Engineer: What surface does our nanobody cover on its target, a methyltransferase type 11 domain-containing protein from Alphaproteobacteria?

Target: MSGTVDDKYYQVIKPAGFAERLLIAAREKIYADFLAQMQPSHDSRIADIGISDVVTDGANVLERNYPHLANVTACGIGSAENFQRAFPAVHYRQIEPNAPLPFADNTFDIATANAVLEHVGSTVNQINFVRELARIARRVFISVPHRYFPVEHHTAIPLLHYNDRSFSAACALLGKSSWSDEANLILMTRAKLARLAAEAAPDIDAKIGTTGLNLGPFSSNLYLALKKRI

Starting binder: QVQLQESGGGLVQAGGSLRLSCAASGSTFSIVDMGWYRQAPGKQRELVAVISGGDTEYADSVKGRFTISRDNAKNTVYLQMDSLRPEDTAVYYCNAVTLGEYVREYWGQGTQVTVSS

In silico complex, binder last:
């Protein structure tokens, strides 16, 4: 009697593509940094602002990884039928873009938003978005793509997005001019996040860090963590 | 840890120009941006301009009339204000944001700008 398996019946599954593996690794790091900064307990009430109804895109970092989904309230601008089907334990609340969130002050222990802040249309909307997250929760974790990462996540334009003029020129040359529009995408830097935090939450401890994938001195993502004192 | 010293305010007639200066001292290596805010009587303080590295941003109300610049050797930021209007009358505050473990914000004492009609 032999437990060996004939090699012709063994199928080696090819690994995902290089870009897909990088994206997965980046999101795993974002979740790890969320845990380190927010330190949720099993009772923590968490708001996730700006979920994706394209569940297979992996953008719902919290819901894919967090074990206590019954304590999660997810918010999005649509009906989110696919999201609700995939995560039936999560409470879903439809919201209006760039409007006050439909929650009282400090309703949540933690509010998080991943890859939302860069899409809210203007710097004023970014300030209001951060201010609203800080209003509804005691701790806030926001992640965004990093402007200085060699490959910009939304446009895939390498190394040219280090300033707005070169980024806009590259977008125009590649026929992607709509991606440089401020209403669609606002590239984020450490200085810009720091300014947003100072404007939106001047009385709250704000920490900025790198997350996601590192390529030498560059990070693919940044985070902003806000922590109210008592 | 960061001290900001403003200068250059005063009275000017509409259509005129004025240049504000703000010198930073102390732990200036941690500054990630500097900027100017203004506050007119009875109004909220509003952002005027910021400079971060080589990047600049302006409030819509001052675009094309105001220019922010920085002299790194002097740790000084400037606001060149051209084509001044009576609605530009305000106290102008220099601001710096530092990034250590936490974001910190520092303010100058403010300098009065008065634009007569």
């Amino acid at each position: 009697m032999s437990g060996t398996v004939d090699d012709k019946y063994y199928q080696v599954i090819k690994p995902a593509g290089f870009a897909e593996r990088l994206l997965i690794a980046a999101r795993e790091k974002i979740y790890a940094d969320f845990l380190a900064q927010m330190q949720p307990s099993h009772d923590s009430r968490i708001a996730d602002i700006g979920i994706s109804d394209v569940v297979t895109d992996g953008a719902n970092v919290l819901e894919r990884n967090y074990p206590h989904l019954a304590n999660v309230t997810a918010c999005g601008i649509g009906s989110a039928e696919n999201f609700q089907r995939a995560f039936p334990a999560v409470h879903y609340r439809q919201i209006e873009p760039n409007a006050p969130l439909p929650f009282a002050d400090n309703t949540f222990d933690i509010a998080t938003a991943n890859a939302v802040l860069e899409h809210v249309g203007s710097t004023v909307n970014q300030i209001n978005f951060v201010r609203e997250l800080a209003r509804i929760a005691r701790r806030v974790f926001i992640s965004v793509p990093h402007r200085y990462f060699p490959v910009e996540h939304h446009t895939a334009i390498p190394l040219l997005h280090y300033n707005d003029r070169s980024f806009s020129a590259a977008c125009a040359l590649l026929g992607k001019s709509s991606w440089s529009d401020e209403a669609n995408l606002i590239l984020m830097t450490r200085a810009k996040l720091a300014r947003l935090a100072a404007e939106a939450a001047p009385d709250i401890d704000a920490k900025i860090g790198t997350t996601g994938l590192n390529l030498g001195p560059f990070s693919s993502n940044l985070y902003l963590a806000l922590k109210k004192r008592i | 840890q960061v001290q900001l010293q403003e200068s250059g305010g005063g009275l000017v007639q509409a259509g005129g120009s004025l240049r504000l200066s703000c010198a930073a001292s102390g732990s200036t290596f941690s500054i990630v941006d500097m900027g100017w805010y203004r506050q007119a009587p009875g109004k909220q303080r509003e952002l005027v301009a910021v400079i971060s590295g080589g990047d600049t941003e302006y409030a819509d109300s001052v675009k094309g009339r105001f220019t922010i610049s920085r002299d790194n050797a002097k740790n000084t930021v400037y606001l060149q204000m051209d084509s001044l209007r009576p609605e530009d009358t305000a106290v102008y505050y220099c601001n710096a944001v530092t990034l250590g473990e936490y974001v910190r914000e520092y303010w100058g004492q403010g300098t009065q700008v008065t634009v007569s009609s």

Analyst: It covers a helix, a neighbouring strand and part of a loop. Small alanines lie among charged residues there, including the target's Arg195, Glu199, Asp205 and Lys207. All structures and binding outcomes here are computed predictions, not measurements.

Engineer: Each round mutates the baseline, the best binder so far. What's Asp33Glu, in CDR1, likely to do to binding?

Analyst: Likely diminish it, so Asp33 stays. Both side chains lie against the target's Arg195 and form a salt bridge with it, so the contacts don't explain the loss.

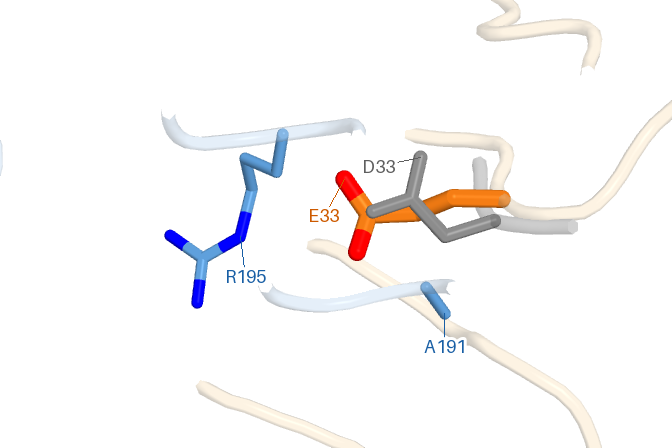
Asp33Glu is shown with the old side chain gray, the new one orange, and target Ala191 and Arg195 blue. Throughout, dashed lines are the polar contacts of just the one model drawn; only those that persist from model to model count as bonds in the text.

Engineer: What does Val97Ile, in CDR3, do to affinity?

Analyst: Raises it, in the prediction, and Ile97 joins the baseline. Valine rests on the target's Ala194, while isoleucine also reaches Arg195. Its extra carbon probably fills space along the helix, although binder Glu105 loses contact with target Ala198.

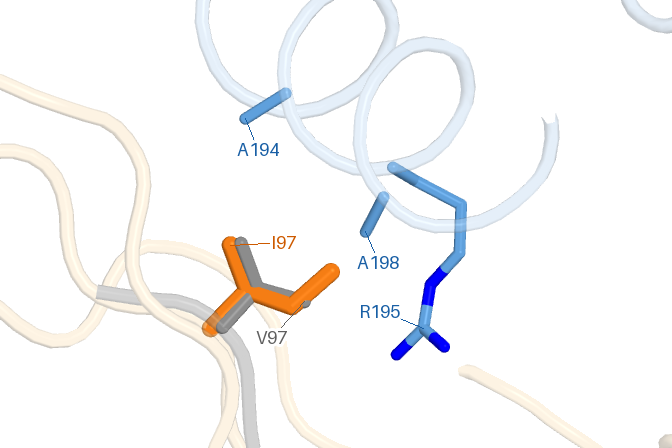
Val97Ile is shown with target Ala194, Arg195 and Ala198.

Engineer: Is the variant with Glu57Lys, Asn95Asp and Tyr102Arg going to bind worse?

Analyst: Yes, far worse by prediction, so the baseline stands. Beforehand, Glu57 in CDR2 pairs with target Lys192, Asn95 hydrogen-bonds to target Arg195, and Tyr102 covers target Asp205 and Lys207. The variant has no reliable placement, but new positive charges near those lysines may be repelled.

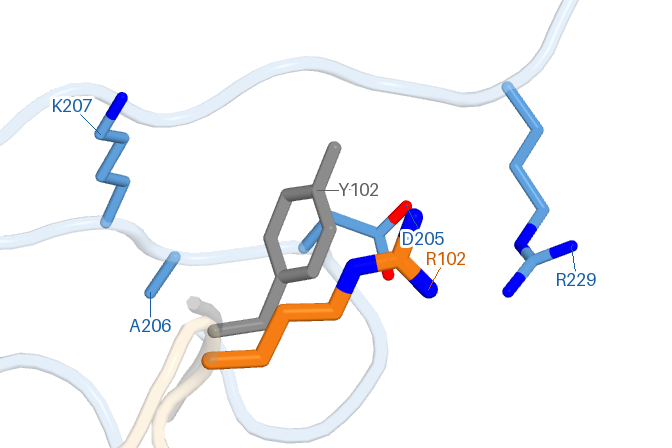
Tyr102Arg is shown with target Asp205, Ala206, Lys207 and Arg229.

Engineer: Asp33Glu, Glu57Gln and Asn95His together would impair recognition. True?

Analyst: True, predicted recognition is impaired, and none is kept. Glu33 retains the salt bridge to target Arg195, and Gln57 trades the bridge to target Lys192 for a hydrogen bond to Arg195. His95 loses asparagine's bond to that arginine, and the binder's framework Tyr37 loses its bonds to target Arg195 and Glu199. This thinner polar network may explain the decline.

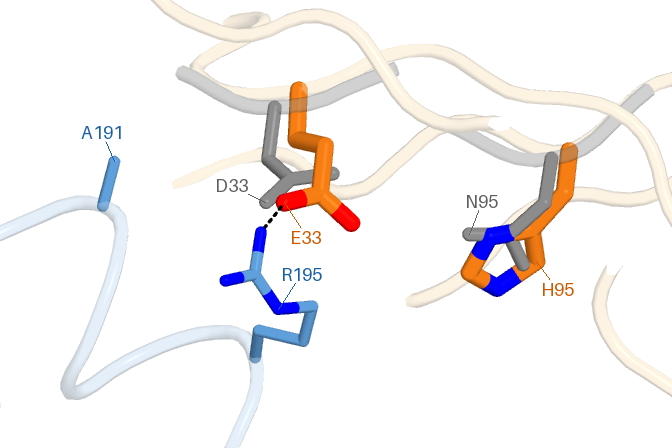
Asp33Glu and Asn95His are shown with target Ala191 and Arg195.

Engineer: What are Asp55Ser, Leu99Ser and Glu101Tyr likely to do to binding?

Analyst: Likely diminish it sharply, so all are dropped. In the baseline, Asp55 forms a salt bridge with target Arg147, Leu99 nestles against target Arg190 and Ile208, and Glu101 only grazes the strand. The new contacts are too uncertain to read, but the serines plausibly sacrifice both a charge pair and nonpolar packing.

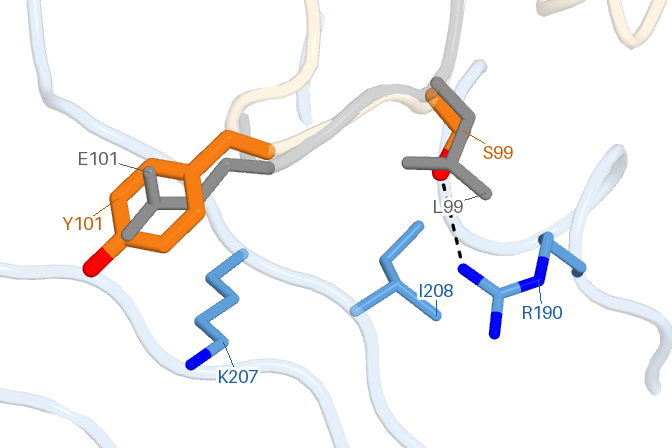
Leu99Ser and Glu101Tyr are shown with target Arg190, Lys207 and Ile208.

Engineer: What do Met34Tyr, Asp55Gln and Asn95Glu do to affinity?

Analyst: They greatly lower predicted affinity, and the baseline holds. Glu95 turns a hydrogen bond with target Arg195 into a salt bridge, but neutral Gln55 loses the bridge to target Arg147, and binder Asp33 stops packing against Arg195. Position 34 only brushes that arginine either way. A new salt bridge evidently doesn't guarantee a net gain.

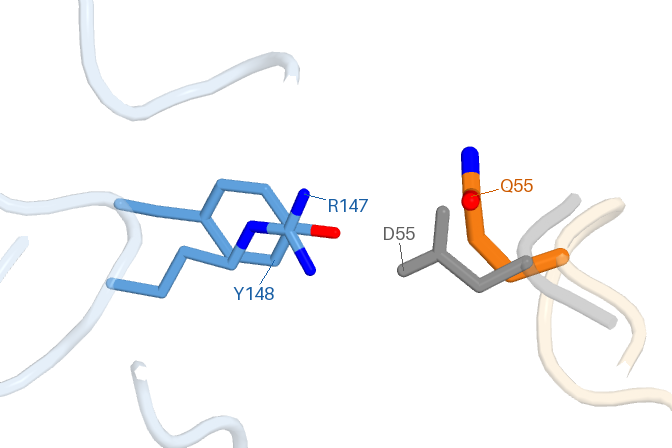
Asp55Gln is shown with target Arg147 and Tyr148.

Engineer: Will the variant with Val50Asp, Tyr102Trp and Val103Pro bind worse?

Analyst: Yes, it's expected to bind much worse and is set aside. Val50 normally touches target Arg195, and Tyr102 lies along the strand. Val103 sits among target Ala194, Ala206 and Ile208, with a backbone hydrogen bond to Ala206. No dependable complex emerges for the variant. Proline lacks an amide hydrogen and could disrupt that pairing, though the other mutations may contribute.

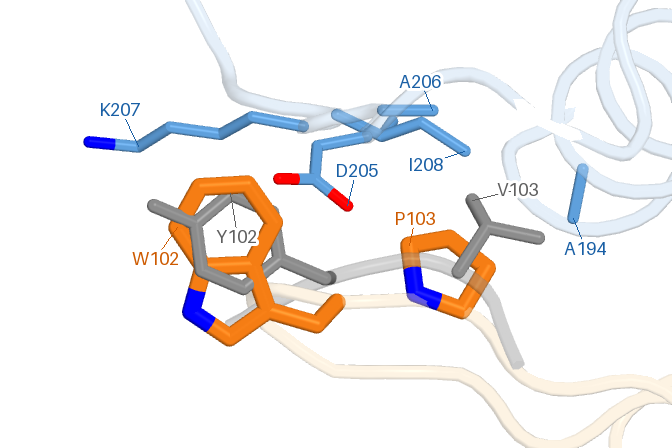
Val103Pro and Tyr102Trp are shown with target Ala194, Asp205, Ala206, Lys207 and Ile208.

Engineer: Leu99His with Glu101Gln would impair recognition. True?

Analyst: True, and severely in the prediction, so neither carries forward. The variant can't be placed with confidence. Since Glu101 scarcely meets target Ala206 and Lys207, the likelier cause is polar histidine replacing leucine against target Arg190 and Ile208.

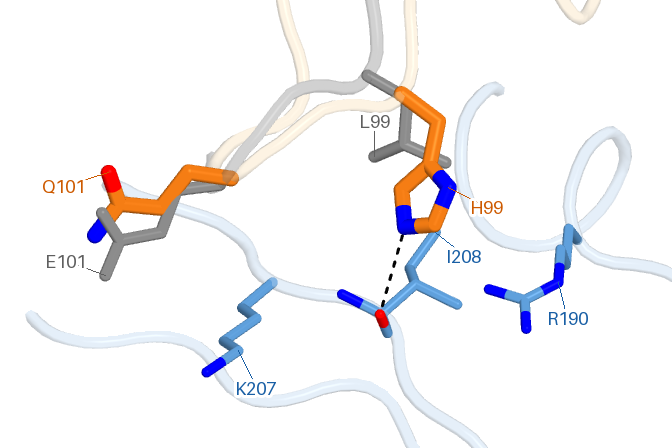
Leu99His and Glu101Gln are shown with target Arg190, Lys207 and Ile208.

Engineer: What are Val32Ile and Asp33Ser likely to do to binding?

Analyst: Likely enhance it, and both enter the baseline. Ile32 rests on target Ala191 as valine does, while Ser33 replaces aspartate's packing and salt bridge with a hydrogen bond to target Arg195. Binder Glu105 regains target Ala198, and binder Tyr37 loses its bond to target Glu199. Isoleucine may cover the helix better, but neither mutation can be credited alone.

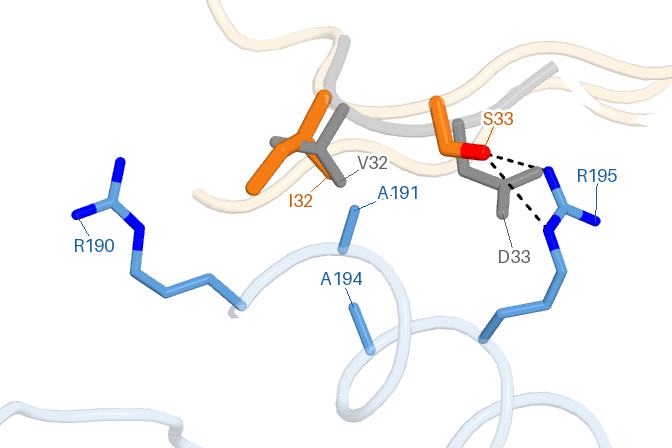
Val32Ile and Asp33Ser are shown with target Arg190, Ala191, Ala194 and Arg195.

Engineer: What does Val103Ile do to affinity?

Analyst: Lowers it, as modelled, so valine stays. Isoleucine keeps the contacts with target Ala194, Ala206 and Ile208, including the backbone bond. These don't explain the drop, though the space may be too tight for another carbon.

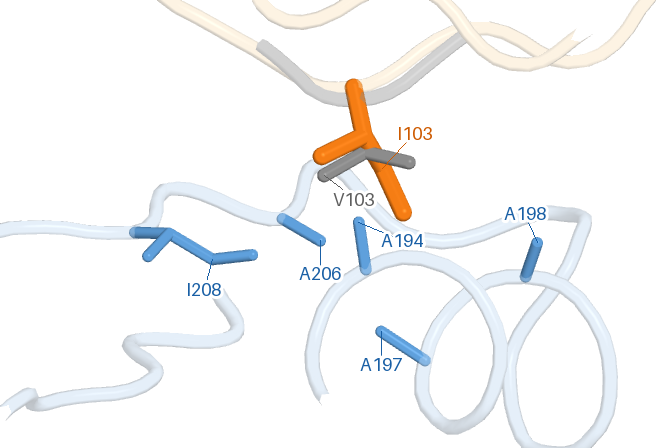
Val103Ile is shown with target Ala194, Ala197, Ala198, Ala206 and Ile208.

Engineer: Is the variant with Asp55Arg, Asn95Thr and Tyr102Asn going to bind worse?

Analyst: Yes, computed binding is far worse, leaving the baseline unchanged. There, Asp55 hydrogen-bonds to target Tyr148, Asn95 bonds to target Arg195, and Tyr102 spans target Asp205 and Lys207. The variant's arrangement is uncertain. Arginine may be repelled by target Arg147, and asparagine offers less packing surface than a ring.

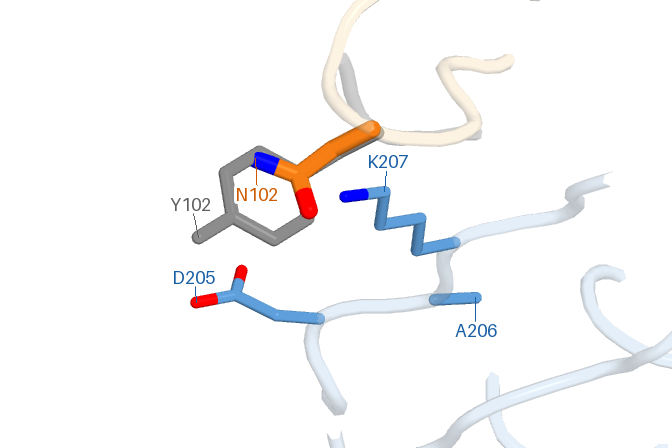
Tyr102Asn is shown with target Asp205, Ala206 and Lys207.

Engineer: Val103Phe would impair recognition. True?

Analyst: True, predicted recognition suffers greatly, and valine remains. Phenylalanine yields no trustworthy bound structure. Its ring probably overfills valine's space between target Ala194, Ala206 and Ile208, consistent with the milder loss from isoleucine.

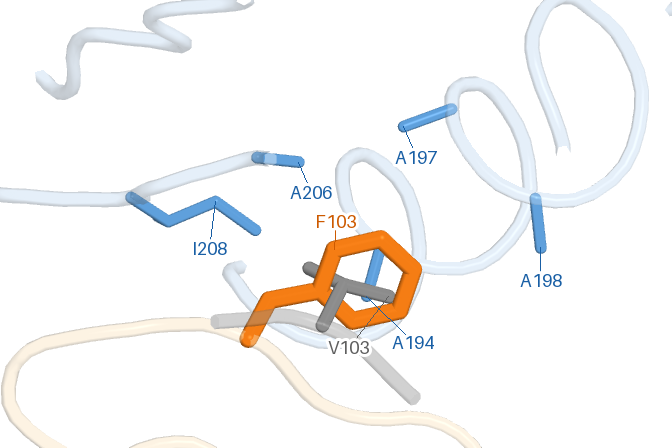
Val103Phe is shown with target Ala194, Ala197, Ala198, Ala206 and Ile208.

Engineer: What are Ser33Glu, Tyr102Phe and Glu105Arg likely to do to binding?

Analyst: Likely enhance it, making this the baseline. Glu33 replaces serine's hydrogen bond with packing and a salt bridge to target Arg195. Phe102 keeps tyrosine's contacts, and Arg105 still touches target Ala198 while adding a bridge to Glu199. Binder Glu57 and Arg104 gain bridges to target Arg195 and Asp205 respectively, while binder Tyr37, Val50 and Asn95 lose their contacts with Arg195. Better charge matching may explain the gain, but no mutation is isolated, and Glu33 alone fares worse than aspartate in the starting binder.

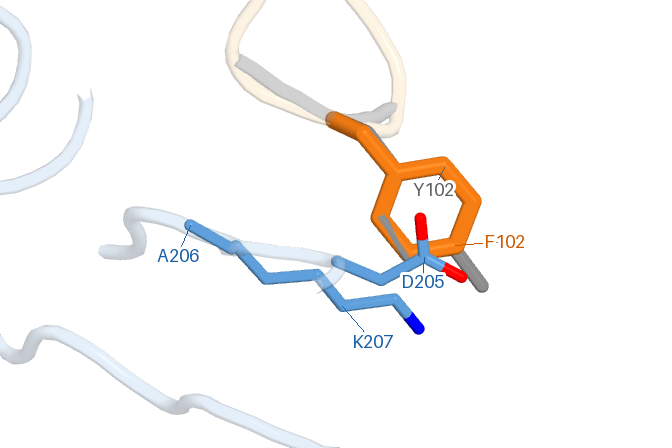
Tyr102Phe is shown with target Asp205, Ala206 and Lys207.

Engineer: What do Ser52Ala and Gly100Asp do to affinity?

Analyst: Nothing meaningful; predicted affinity holds steady, and neither is adopted. Either residue at CDR2 position 52 just skims target Ala191, and neither at CDR3 position 100 makes lasting contact.

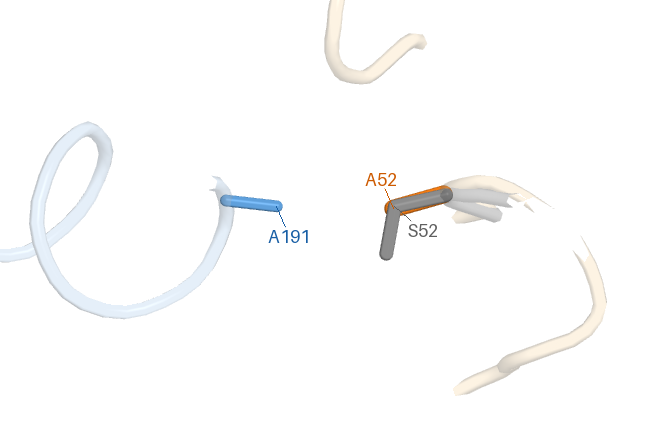
Ser52Ala is shown with target Ala191.

Engineer: Will the variant with Gly54Thr and Gly100Asp bind worse?

Analyst: No, about equally by prediction, so the baseline stays. Neither position steadily contacts the target before or after. Binder Glu101 loses its packing and salt bridge with target Lys207, suggesting that pairing contributes little.

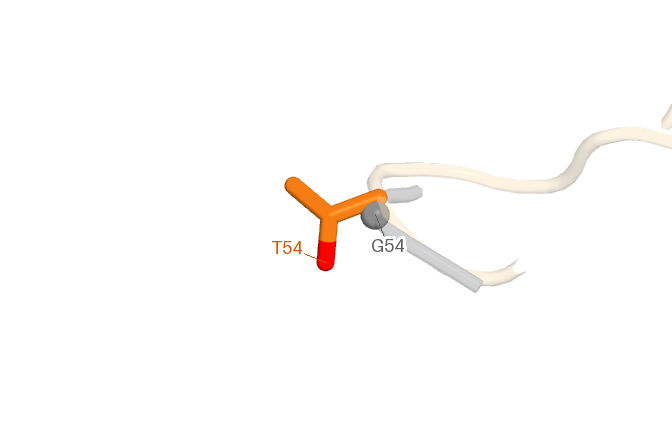
Gly54Thr is shown with no target residue near enough to draw.

Engineer: Which design is best overall?

Analyst: The one carrying Val32Ile, Asp33Glu, Val97Ile, Tyr102Phe and Glu105Arg relative to the start. Its predicted binding is far better, with a confidently modelled interface.

Final binder: QVQLQESGGGLVQAGGSLRLSCAASGSTFSIIEMGWYRQAPGKQRELVAVISGGDTEYADSVKGRFTISRDNAKNTVYLQMDSLRPEDTAVYYCNAITLGEFVRRYWGQGTQVTVSS

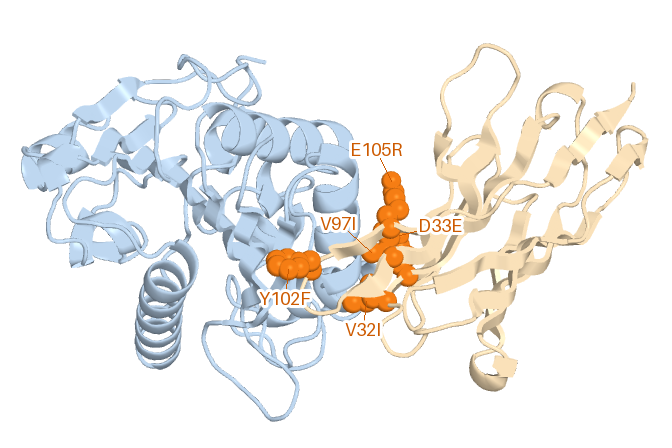
The final complex shows the target in pale blue and the binder in pale orange, with side chains that differ from the start as orange spheres.

Engineer: What does this target want from a binder?

Analyst: The predictions favor a closely fitted, nonpolar CDR3: Ile97 against target Ala194 and Arg195, Leu99 against target Arg190 and Ile208, and Phe102 or Tyr102 over the strand. Val103 anchors this stretch, pairing its backbone with target Ala206. In CDR1, Ile32 adds packing on the helix.

Around these, they favor complementary polar groups: binder Glu33 and Glu57 by target Arg195, binder Arg104 and Arg105 by target Asp205 and Glu199, and binder Asp55 by the target's Arg147 and Tyr148. The evidence is clearest for Ile97 and Val103, since most other preferences come from combined mutations. The predictions argue against enlarging Val103 and, less directly, against proline there, polar replacements for Leu99, losing the ring at 102, or removing the acid at 55.